Target, the methylated-DNA--protein-cysteine methyltransferase of Halodesulfurarchaeum formicicum: MPGAGIYARKVASLDRFVQIGVANRRVISLSVPETPDPSAKADHEILDWIEGYLDGEYTDVTEIDVGLTVPTDQRAVLERVREIPYGEQFPLDRLVAHTPGLDPAEEADLETARTALAENPVPILIPDHRVTDSDGNAPPAIRRTLRRIEGLD

Starting design, a 66-residue minibinder: GEEEEEEEEIERENLKKLIKIVILREIRRGISIEELEEFMEFFKDEDPNSEKEFKEFLEEEKKERR

Here is the predicted structure of the unmutated complex.
């Protein structure tokens, strides 16, 4: 398996590149830029997986390991998001209610969750598009596409 | 050969870019220096120089944050 680094591939169904940062066999960043980093390498099996997901072949994001590089309370939120099944959705307050250590009655905890989703370092594989009342961290057109693929709109 | 050396240089620059992306992203989000040091685990077994590169970028970013 290729080592650590930045990989990117143009994905026709998104009309964008999917760019991933990989270290220790885990995805630690994902973005969907119009133009990839010039140093990005082209081939990675995780990019194959992502194309399969976009085609409806794969549904379980937990098949791909992610490495979370966010503050501890935001990490708890994003780990809970990964537990939302394909084709299902949670409103923000319910997401917080299911996150250990957070309380949906506390405005600060709701804000922690909003920040975690807005600054999600690995969209798609941490499927913030499955959380309602939040924009997530992918471009709006990409979020709409992900939701349409999963039958959420 | 010469192609292999060029490929190693490209791979090293690619890894440095990834380290920089991670450090800059998390500093912008307000993560502490102590929390950033735990991220070193993602890099230290990939390349013998990863820990050195990480620490050097971190020190440069501390100076720029003032």
């Amino acid at each position: 398996m290729p080592g650590a680094g930045i990989y990117a591939r143009k994905v026709a169904s998104l009309d964008r590149f999917v760019q991933i940062g990989v270290a220790n066999r885990r995805v630690i960043s994902l973005s969907v830029p119009e133009t990839p980093d010039p140093s990005a390498k082209a081939d990675h099996e995780i990019l194959d997986w992502i194309e399969g997901y976009l085609d409806g072949e794969y549904t379980d994001v937990t098949e791909i390991d992610v490495g979370l590089t966010v503050p501890t309370d935001q990490r708890a939120v994003l780990e809970r998001v990964r537990e939302i099944p394909y084709g299902e959705q949670f409103p923000l307050d319910r997401l917080v209610a299911h996150t250990p250590g957070l309380d949906p009655a506390e405005e600060a905890d709701l804000e922690t969750a909003r920040t975690a989703l807005a600054e999600n370092p690995v969209p798609i594989l941490i499927p913030d598009h499955r959380v309602t009342d939040s924009d997530g961290n992918a471009p709006p057109a990409i979020r709409r596409t992900l939701r349409r693929i999963e039958g959420l709109d | 050969g010469e192609e292999e050396e060029e490929e190693e240089e490209i791979e090293r620059e690619n890894l440095k870019k990834l380290i920089k992306i991670v450090i800059l992203r998390e500093i912008r989000r307000g993560i502490s220096i102590e929390e950033l040091e735990e991220f070193m685990e993602f890099f230290k077994d990939e390349d013998p120089n990863s820990e050195k590169e990480f620490k050097e970028f971190l020190e440069e970013e501390k100076k720029e944050r003032r």

The site on the target includes strand residues Gly5, Ile6, Ala23 and Ile28, a loop running through Thr69, Val70 and Pro71, and helical Thr72 and Glu119. The binder faces it with its first two helices. All structures and outcomes here are computed predictions, not laboratory measurements.

## Mutant 1

Is the P48E mutant predicted to bind less well than the starting design?

Result: No, comparable binding is predicted. Neither proline nor glutamate at this position in the binder's third helix keeps steady contact with the target. The starting design remains the running best.

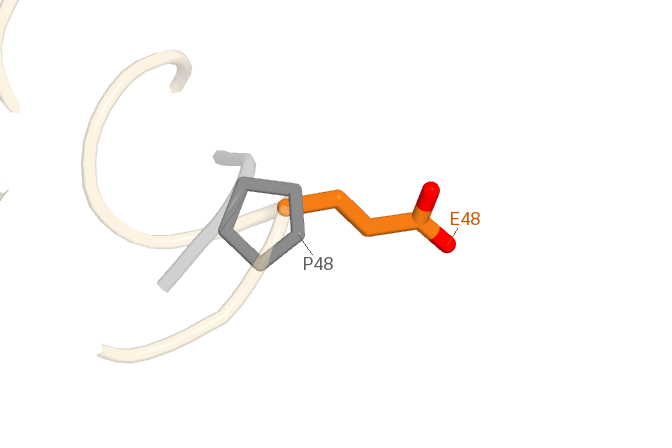
P48E, with no target residue near enough to draw; close-ups show old side chains in gray, new ones in orange and target residues in blue. Throughout, dashed lines are the polar contacts of just the one model drawn; only those that persist from model to model count as bonds in the text.

## Mutant 2

R25S with F39M: keep or toss?

Result: Toss; predicted binding worsens. Binder Arg25 hydrogen-bonds to the target's Ile28 backbone and Thr69 and rests against Pro121, while binder Phe39 lies against Thr69. Serine lacks arginine's reach, but the mutant cannot be placed reliably on the target, and neither replacement can be blamed alone.

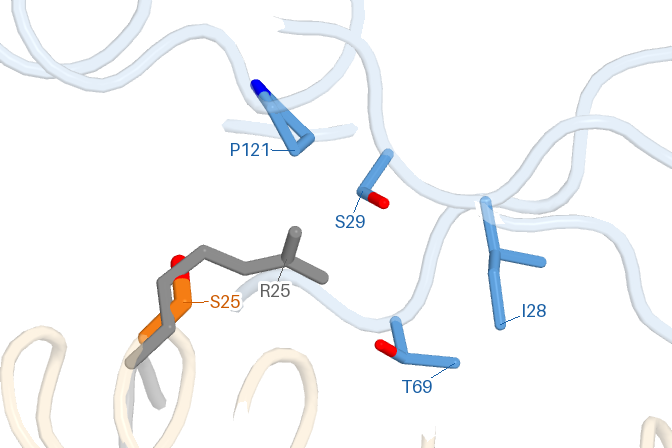
R25S beside target Ile28, Ser29, Thr69 and Pro121.

## Mutant 3

Could you check whether E26D gives the target a stronger predicted partner?

Result: No, an equivalent one is predicted. In the first helix, the shorter aspartate keeps glutamate's charge and its hydrogen bond to target Thr69, though not its packing there. The replacement is not kept.

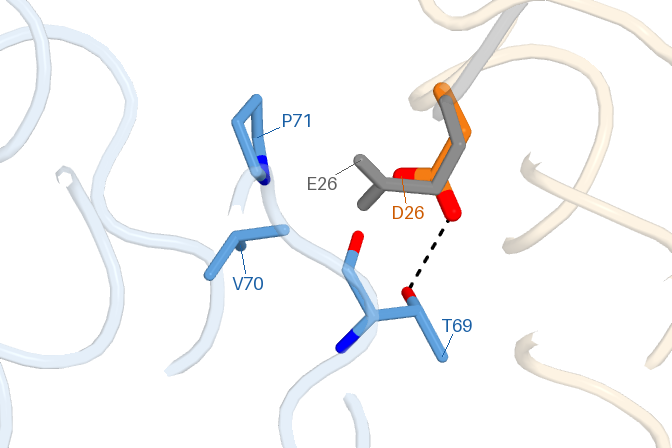
E26D beside target Thr69, Val70 and Pro71.

## Mutant 4

Is E26N harmful or helpful?

Result: Helpful, the prediction suggests. Asparagine hydrogen-bonds to the backbone of target Thr69, and binder Val22 now packs against that threonine. Since similarly sized aspartate brings no gain, removing the negative charge probably matters. This becomes the running best.

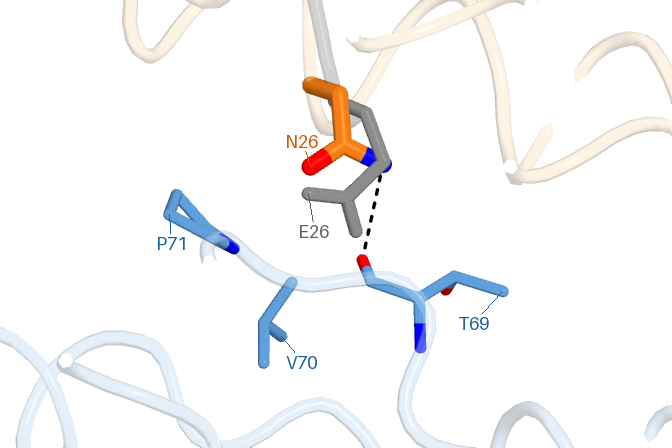
E26N beside target Thr69, Val70 and Pro71.

## Mutant 5

True or false: E11K with R29L strengthens predicted binding.

Result: True, predicted binding improves. Both sit in the first helix. Position 11 trades a salt bridge with target Lys41 for a glancing touch on Ala4. Position 29 loses a hydrogen bond to target Gln74 and a salt bridge with Glu119, but leucine packs against Pro71 and Glu119. A nonpolar side chain may suit the proline ring, though the credit cannot be divided. Both are carried forward.

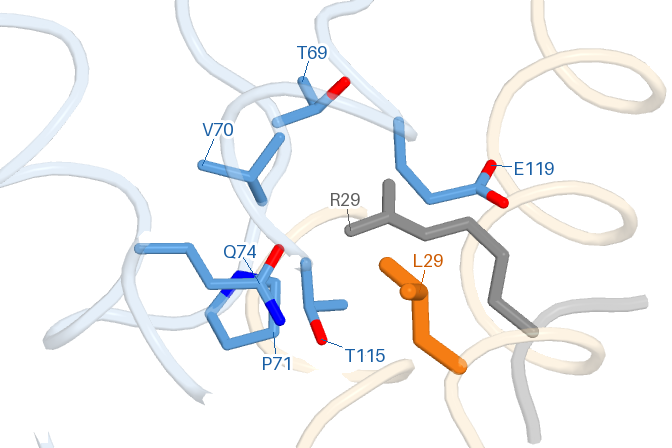
R29L among target Pro71, Gln74, Thr115 and Glu119.

## Mutant 6

Does E38D with F39N strengthen or weaken the modelled complex?

Result: It weakens the modelled complex greatly. In the second helix, neither acid at position 38 holds a steady target contact. Binder Phe39 covers target Thr69 and Val70, whereas the smaller asparagine reaches only Thr69. That makes F39N the likelier cause, and the pair is dropped.

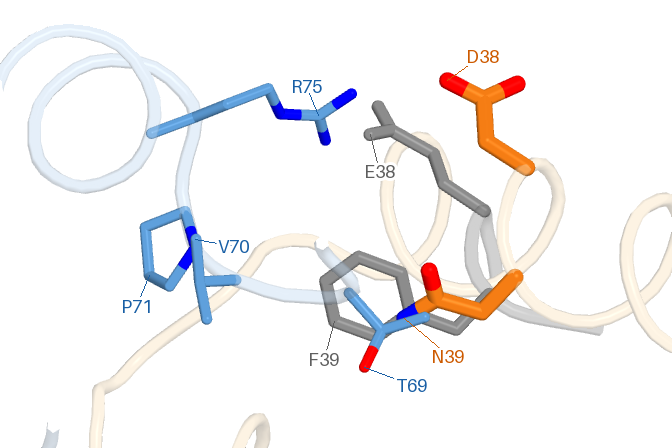
F39N and E38D near target Thr69, Val70, Pro71 and Arg75.

## Mutant 7

Is the mutant with I31A and F39Q expected to bind less well than the running best?

Result: No; better binding is expected. Alanine in the binder's connecting loop only grazes target Pro71, where isoleucine packed. Gln39 stays against target Thr69 and adds a hydrogen bond to the Val70 backbone, while binder Arg25 gains one to the Glu119 backbone. Glutamine's length and polar tip plausibly help, although its effect is not isolated. Both replacements join the running best.

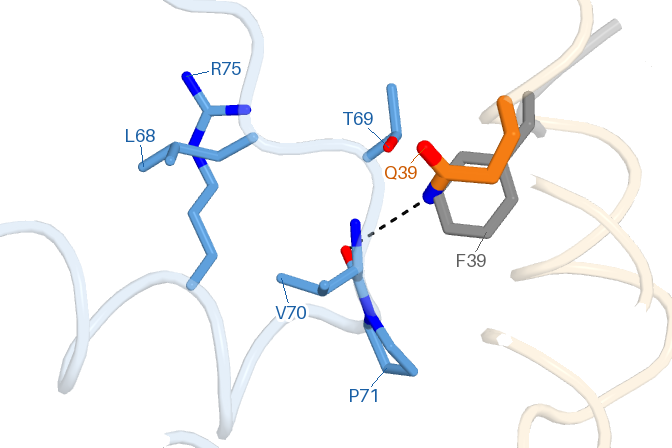
F39Q beside target Leu68, Thr69, Val70 and Pro71.

## Mutant 8

E38D by itself: keep or toss?

Result: Keep; computed binding improves. Neither glutamate nor aspartate touches the target steadily, so the contacts do not explain the gain. It does point further toward F39N as the trouble in mutant 6. This is the new running best.

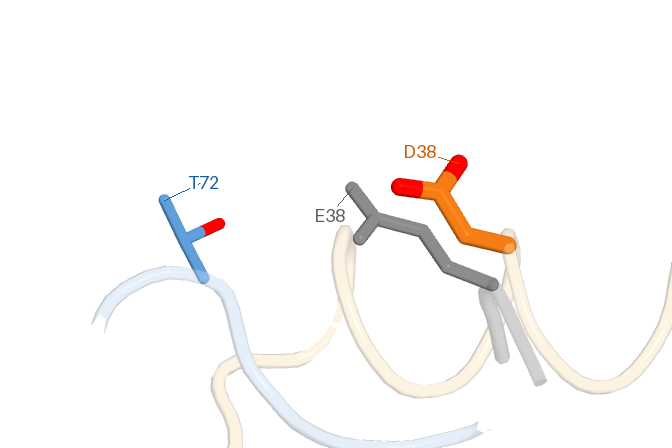
E38D near target Thr72.

## Mutant 9

Is E35K expected to give the target a stronger partner?

Result: No, a far weaker one is predicted. Glu35, in the binder's second helix, packs against target Pro71 and hydrogen-bonds to both the backbone and side chain of Thr72. Lysine holds none of these contacts, probably because its positive tip cannot accept hydrogen bonds as a carboxylate does. Glu35 stays.

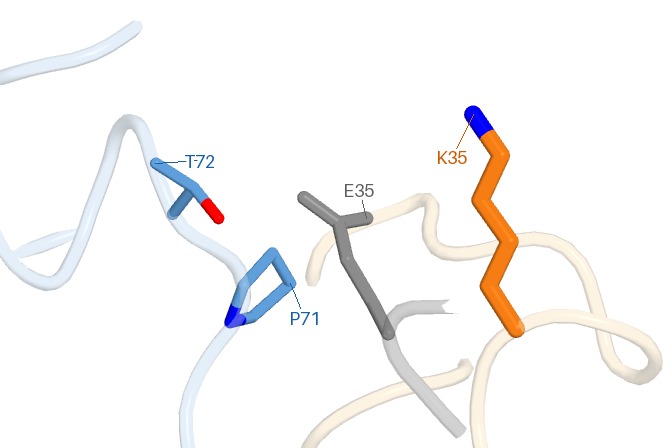
E35K beside target Pro71 and Thr72.

## Mutant 10

Is N26M harmful or helpful?

Result: Neither, by prediction. Methionine gives up the hydrogen bond to the target's Thr69 backbone but packs against Val70 as well as Pro71. Binder Arg25 shifts its polar contacts from target Glu119 to Thr69. The exchanges seem to balance, and Asn26 stays.

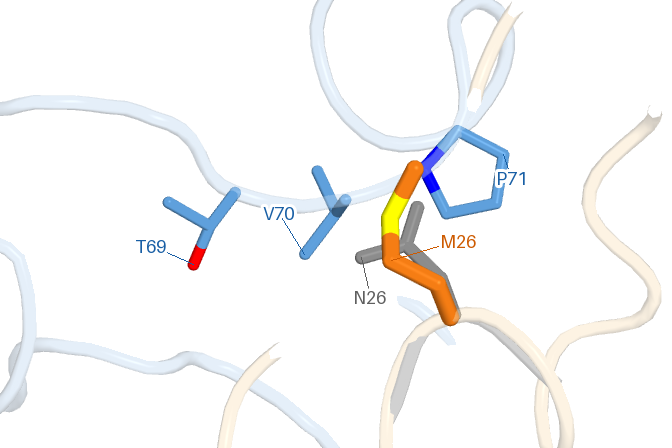
N26M beside target Thr69, Val70 and Pro71.

## Mutant 11

True or false: Q39N with P48E strengthens computed binding.

Result: False; predicted binding gets much weaker. Binder position 48 again makes no steady contact, and P48E was neutral alone. Asn39 still touches target Thr69 but loses the Val70 backbone hydrogen bond, presumably because it is one carbon shorter than glutamine. Neither replacement is kept.

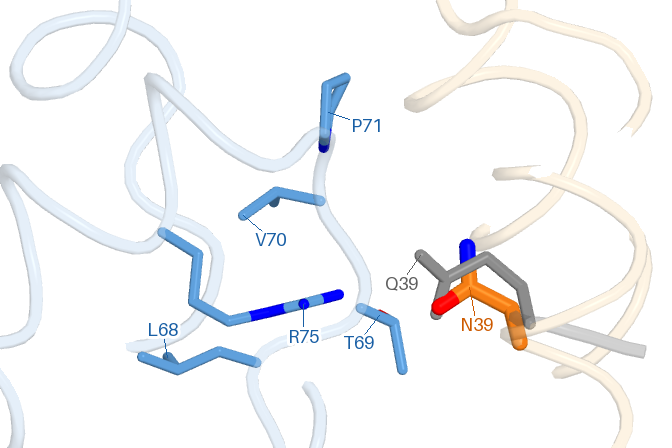
Q39N beside target Leu68, Thr69, Val70 and Pro71.

## Mutant 12

Does F42M strengthen or weaken the modelled complex?

Result: It weakens it in the prediction. Phe42, in the binder's second helix, lies against target Ala23, Asn24, Ile28 and Thr69. Methionine reaches all of these plus Gly67, but the backbone hydrogen bond to Asn24 disappears and binder Glu35 loses part of its hold. A rigid ring may seat this helix better than a flexible chain. Phe42 stays.

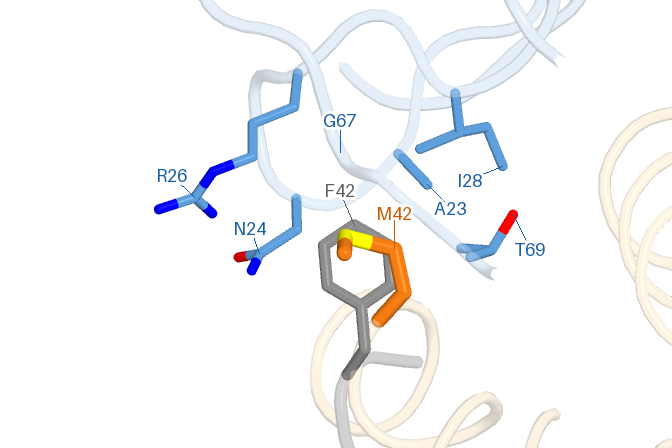
F42M among target Ala23, Asn24, Ile28, Gly67 and Thr69.

## Mutant 13

Is the N26Y mutant predicted to bind less well than the running best?

Result: No, similar binding is expected. Tyrosine spreads over target Thr69, Val70 and Pro71 and hydrogen-bonds to the Val70 backbone. However, binder Gln39 loses its own bond there, and binder Arg25 loses its bonds to target Glu119. The larger residue seems to rearrange contacts without net gain, so Asn26 remains.

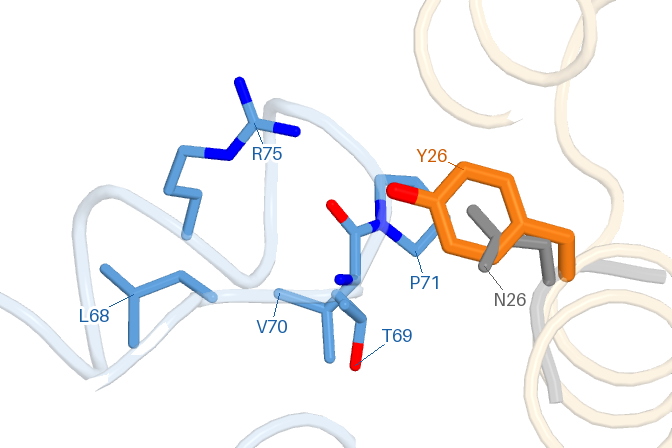
N26Y beside target Thr69, Val70 and Pro71.

## Mutant 14

L18V with E35H: keep or toss?

Result: Toss; predicted binding worsens sharply. Leu18, in the binder's first helix, sits against target Ile6, Gly21 and Ile28. Valine is shorter and less suited to helices, and histidine removes the carboxylate that holds target Thr72. Either could be responsible, and no dependable bound arrangement emerges to inspect.

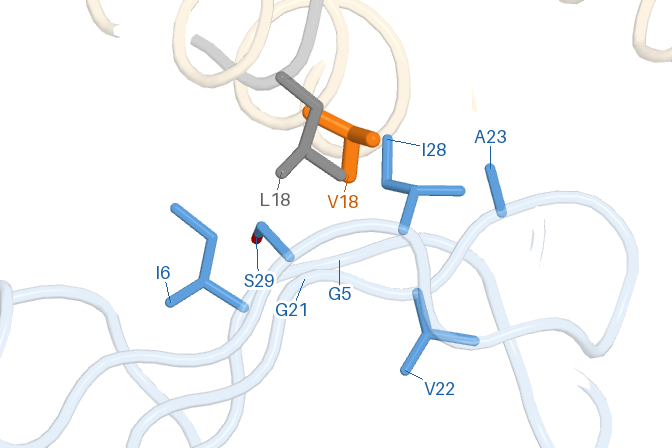
L18V near target Ile6, Gly21 and Ile28.

## Mutant 15

Could you check whether L18F with F43Y makes a stronger predicted partner?

Result: No, a much weaker one is expected. Binder Leu18 and Phe43 both pack against target Ile28. A ring at 18 may crowd this nonpolar patch, and a hydroxyl at 43 may be buried without a partner. The mutant's position on the target is uncertain, so both remain guesses. The pair is dropped.

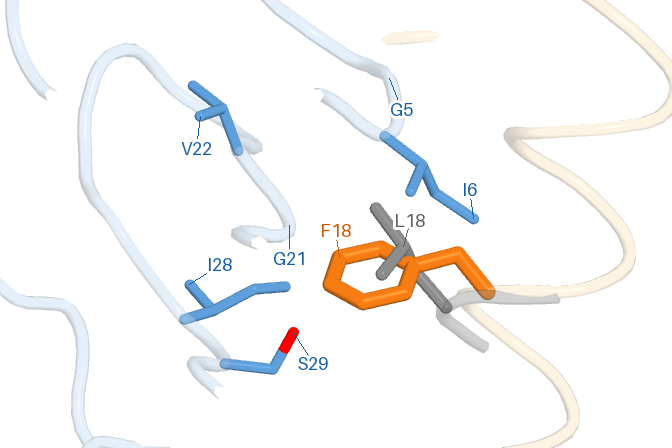
L18F near target Ile6, Gly21 and Ile28.

## Mutant 16

Is R25F harmful or helpful?

Result: Very harmful, according to the prediction. Binder Arg25 forms a salt bridge with target Glu119, hydrogen-bonds to its backbone and rests on Pro121. Phenylalanine packs against Pro121 and Val70 but can make neither polar contact. Packing alone apparently cannot compensate, and Arg25 stays.

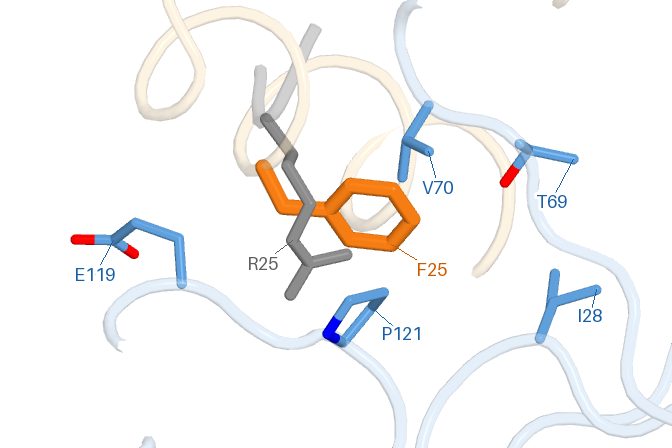
R25F among target Val70, Glu119 and Pro121.

## Mutant 17

True or false: N14Q strengthens modelled binding.

Result: False; predicted binding is essentially unchanged. In the first helix, both amides lie against target Gly5 and Ile6 and hydrogen-bond to Ser39. Glutamine adds bonds to the Ile6 and Ser39 backbones, but binder Lys17 loses its bond to Ser39, perhaps offsetting them. Asn14 is retained.

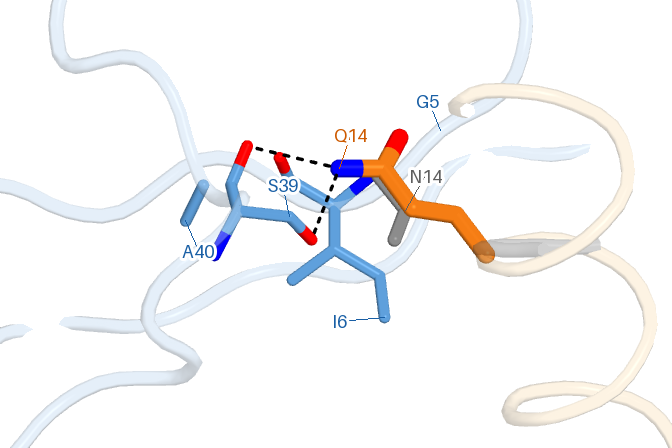
N14Q beside target Gly5, Ile6 and Ser39.

## Mutant 18

Is Q39L predicted to strengthen or weaken the complex?

Result: It weakens the computed complex. Leucine keeps the packing against target Thr69, but its side chain cannot hydrogen-bond to the Val70 backbone. This supports a role for glutamine's polar tip, and Gln39 stays.

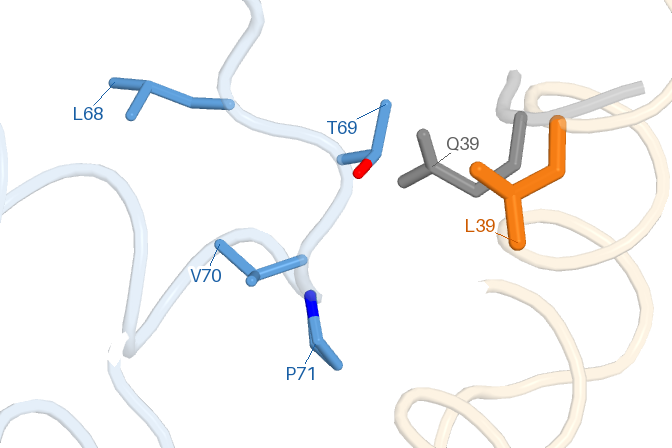
Q39L beside target Leu68, Thr69, Val70 and Pro71.

## What this target wants

The best design overall is mutant 8, carrying E11K, E26N, R29L, I31A, E38D and F39Q. It is predicted to bind far better than the starting design, with a confidently modelled interface.

Final design: GEEEEEEEEIKRENLKKLIKIVILRNIRLGASIEELEDQMEFFKDEDPNSEKEFKEFLEEEKKERR

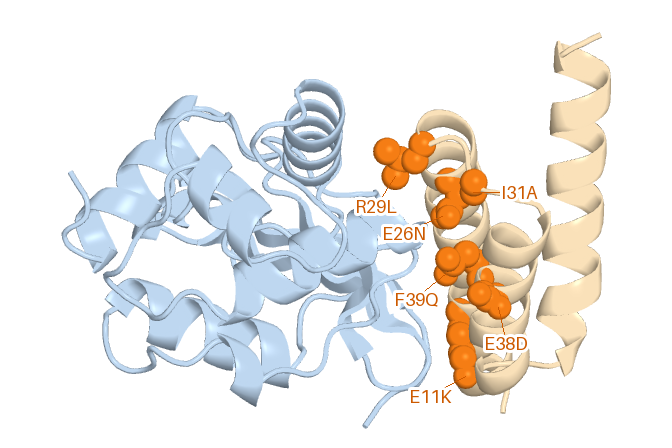
The final complex, with the target pale blue, the binder pale orange and side chains that differ from the start as orange spheres.

The predictions favor a nonpolar center flanked by well-placed polar groups. Binder Leu18, Phe42 and Phe43 gather around target Ile28. The ring at 42 is preferred to methionine, while positions 18 and 43 were changed only in pairs, each predicted to bind far worse.

Around this center, the predictions favor arginine at binder position 25 for target Glu119, glutamate at 35 for Thr72, and glutamine at 39, which can both pack against Thr69 and reach the Val70 backbone. Position 26 does best uncharged, with asparagine, methionine and tyrosine comparable, and position 14 accepts either amide. Asp38 is favored for reasons the contacts leave open. Lys11, Leu29 and Ala31 are supported only as parts of paired replacements.

The predictions argue against phenylalanine at 25, lysine at 35, and leucine or asparagine at 39. Each gives up a hydrogen bond to the target's backbone, and extra contacts elsewhere do not make up the predicted loss.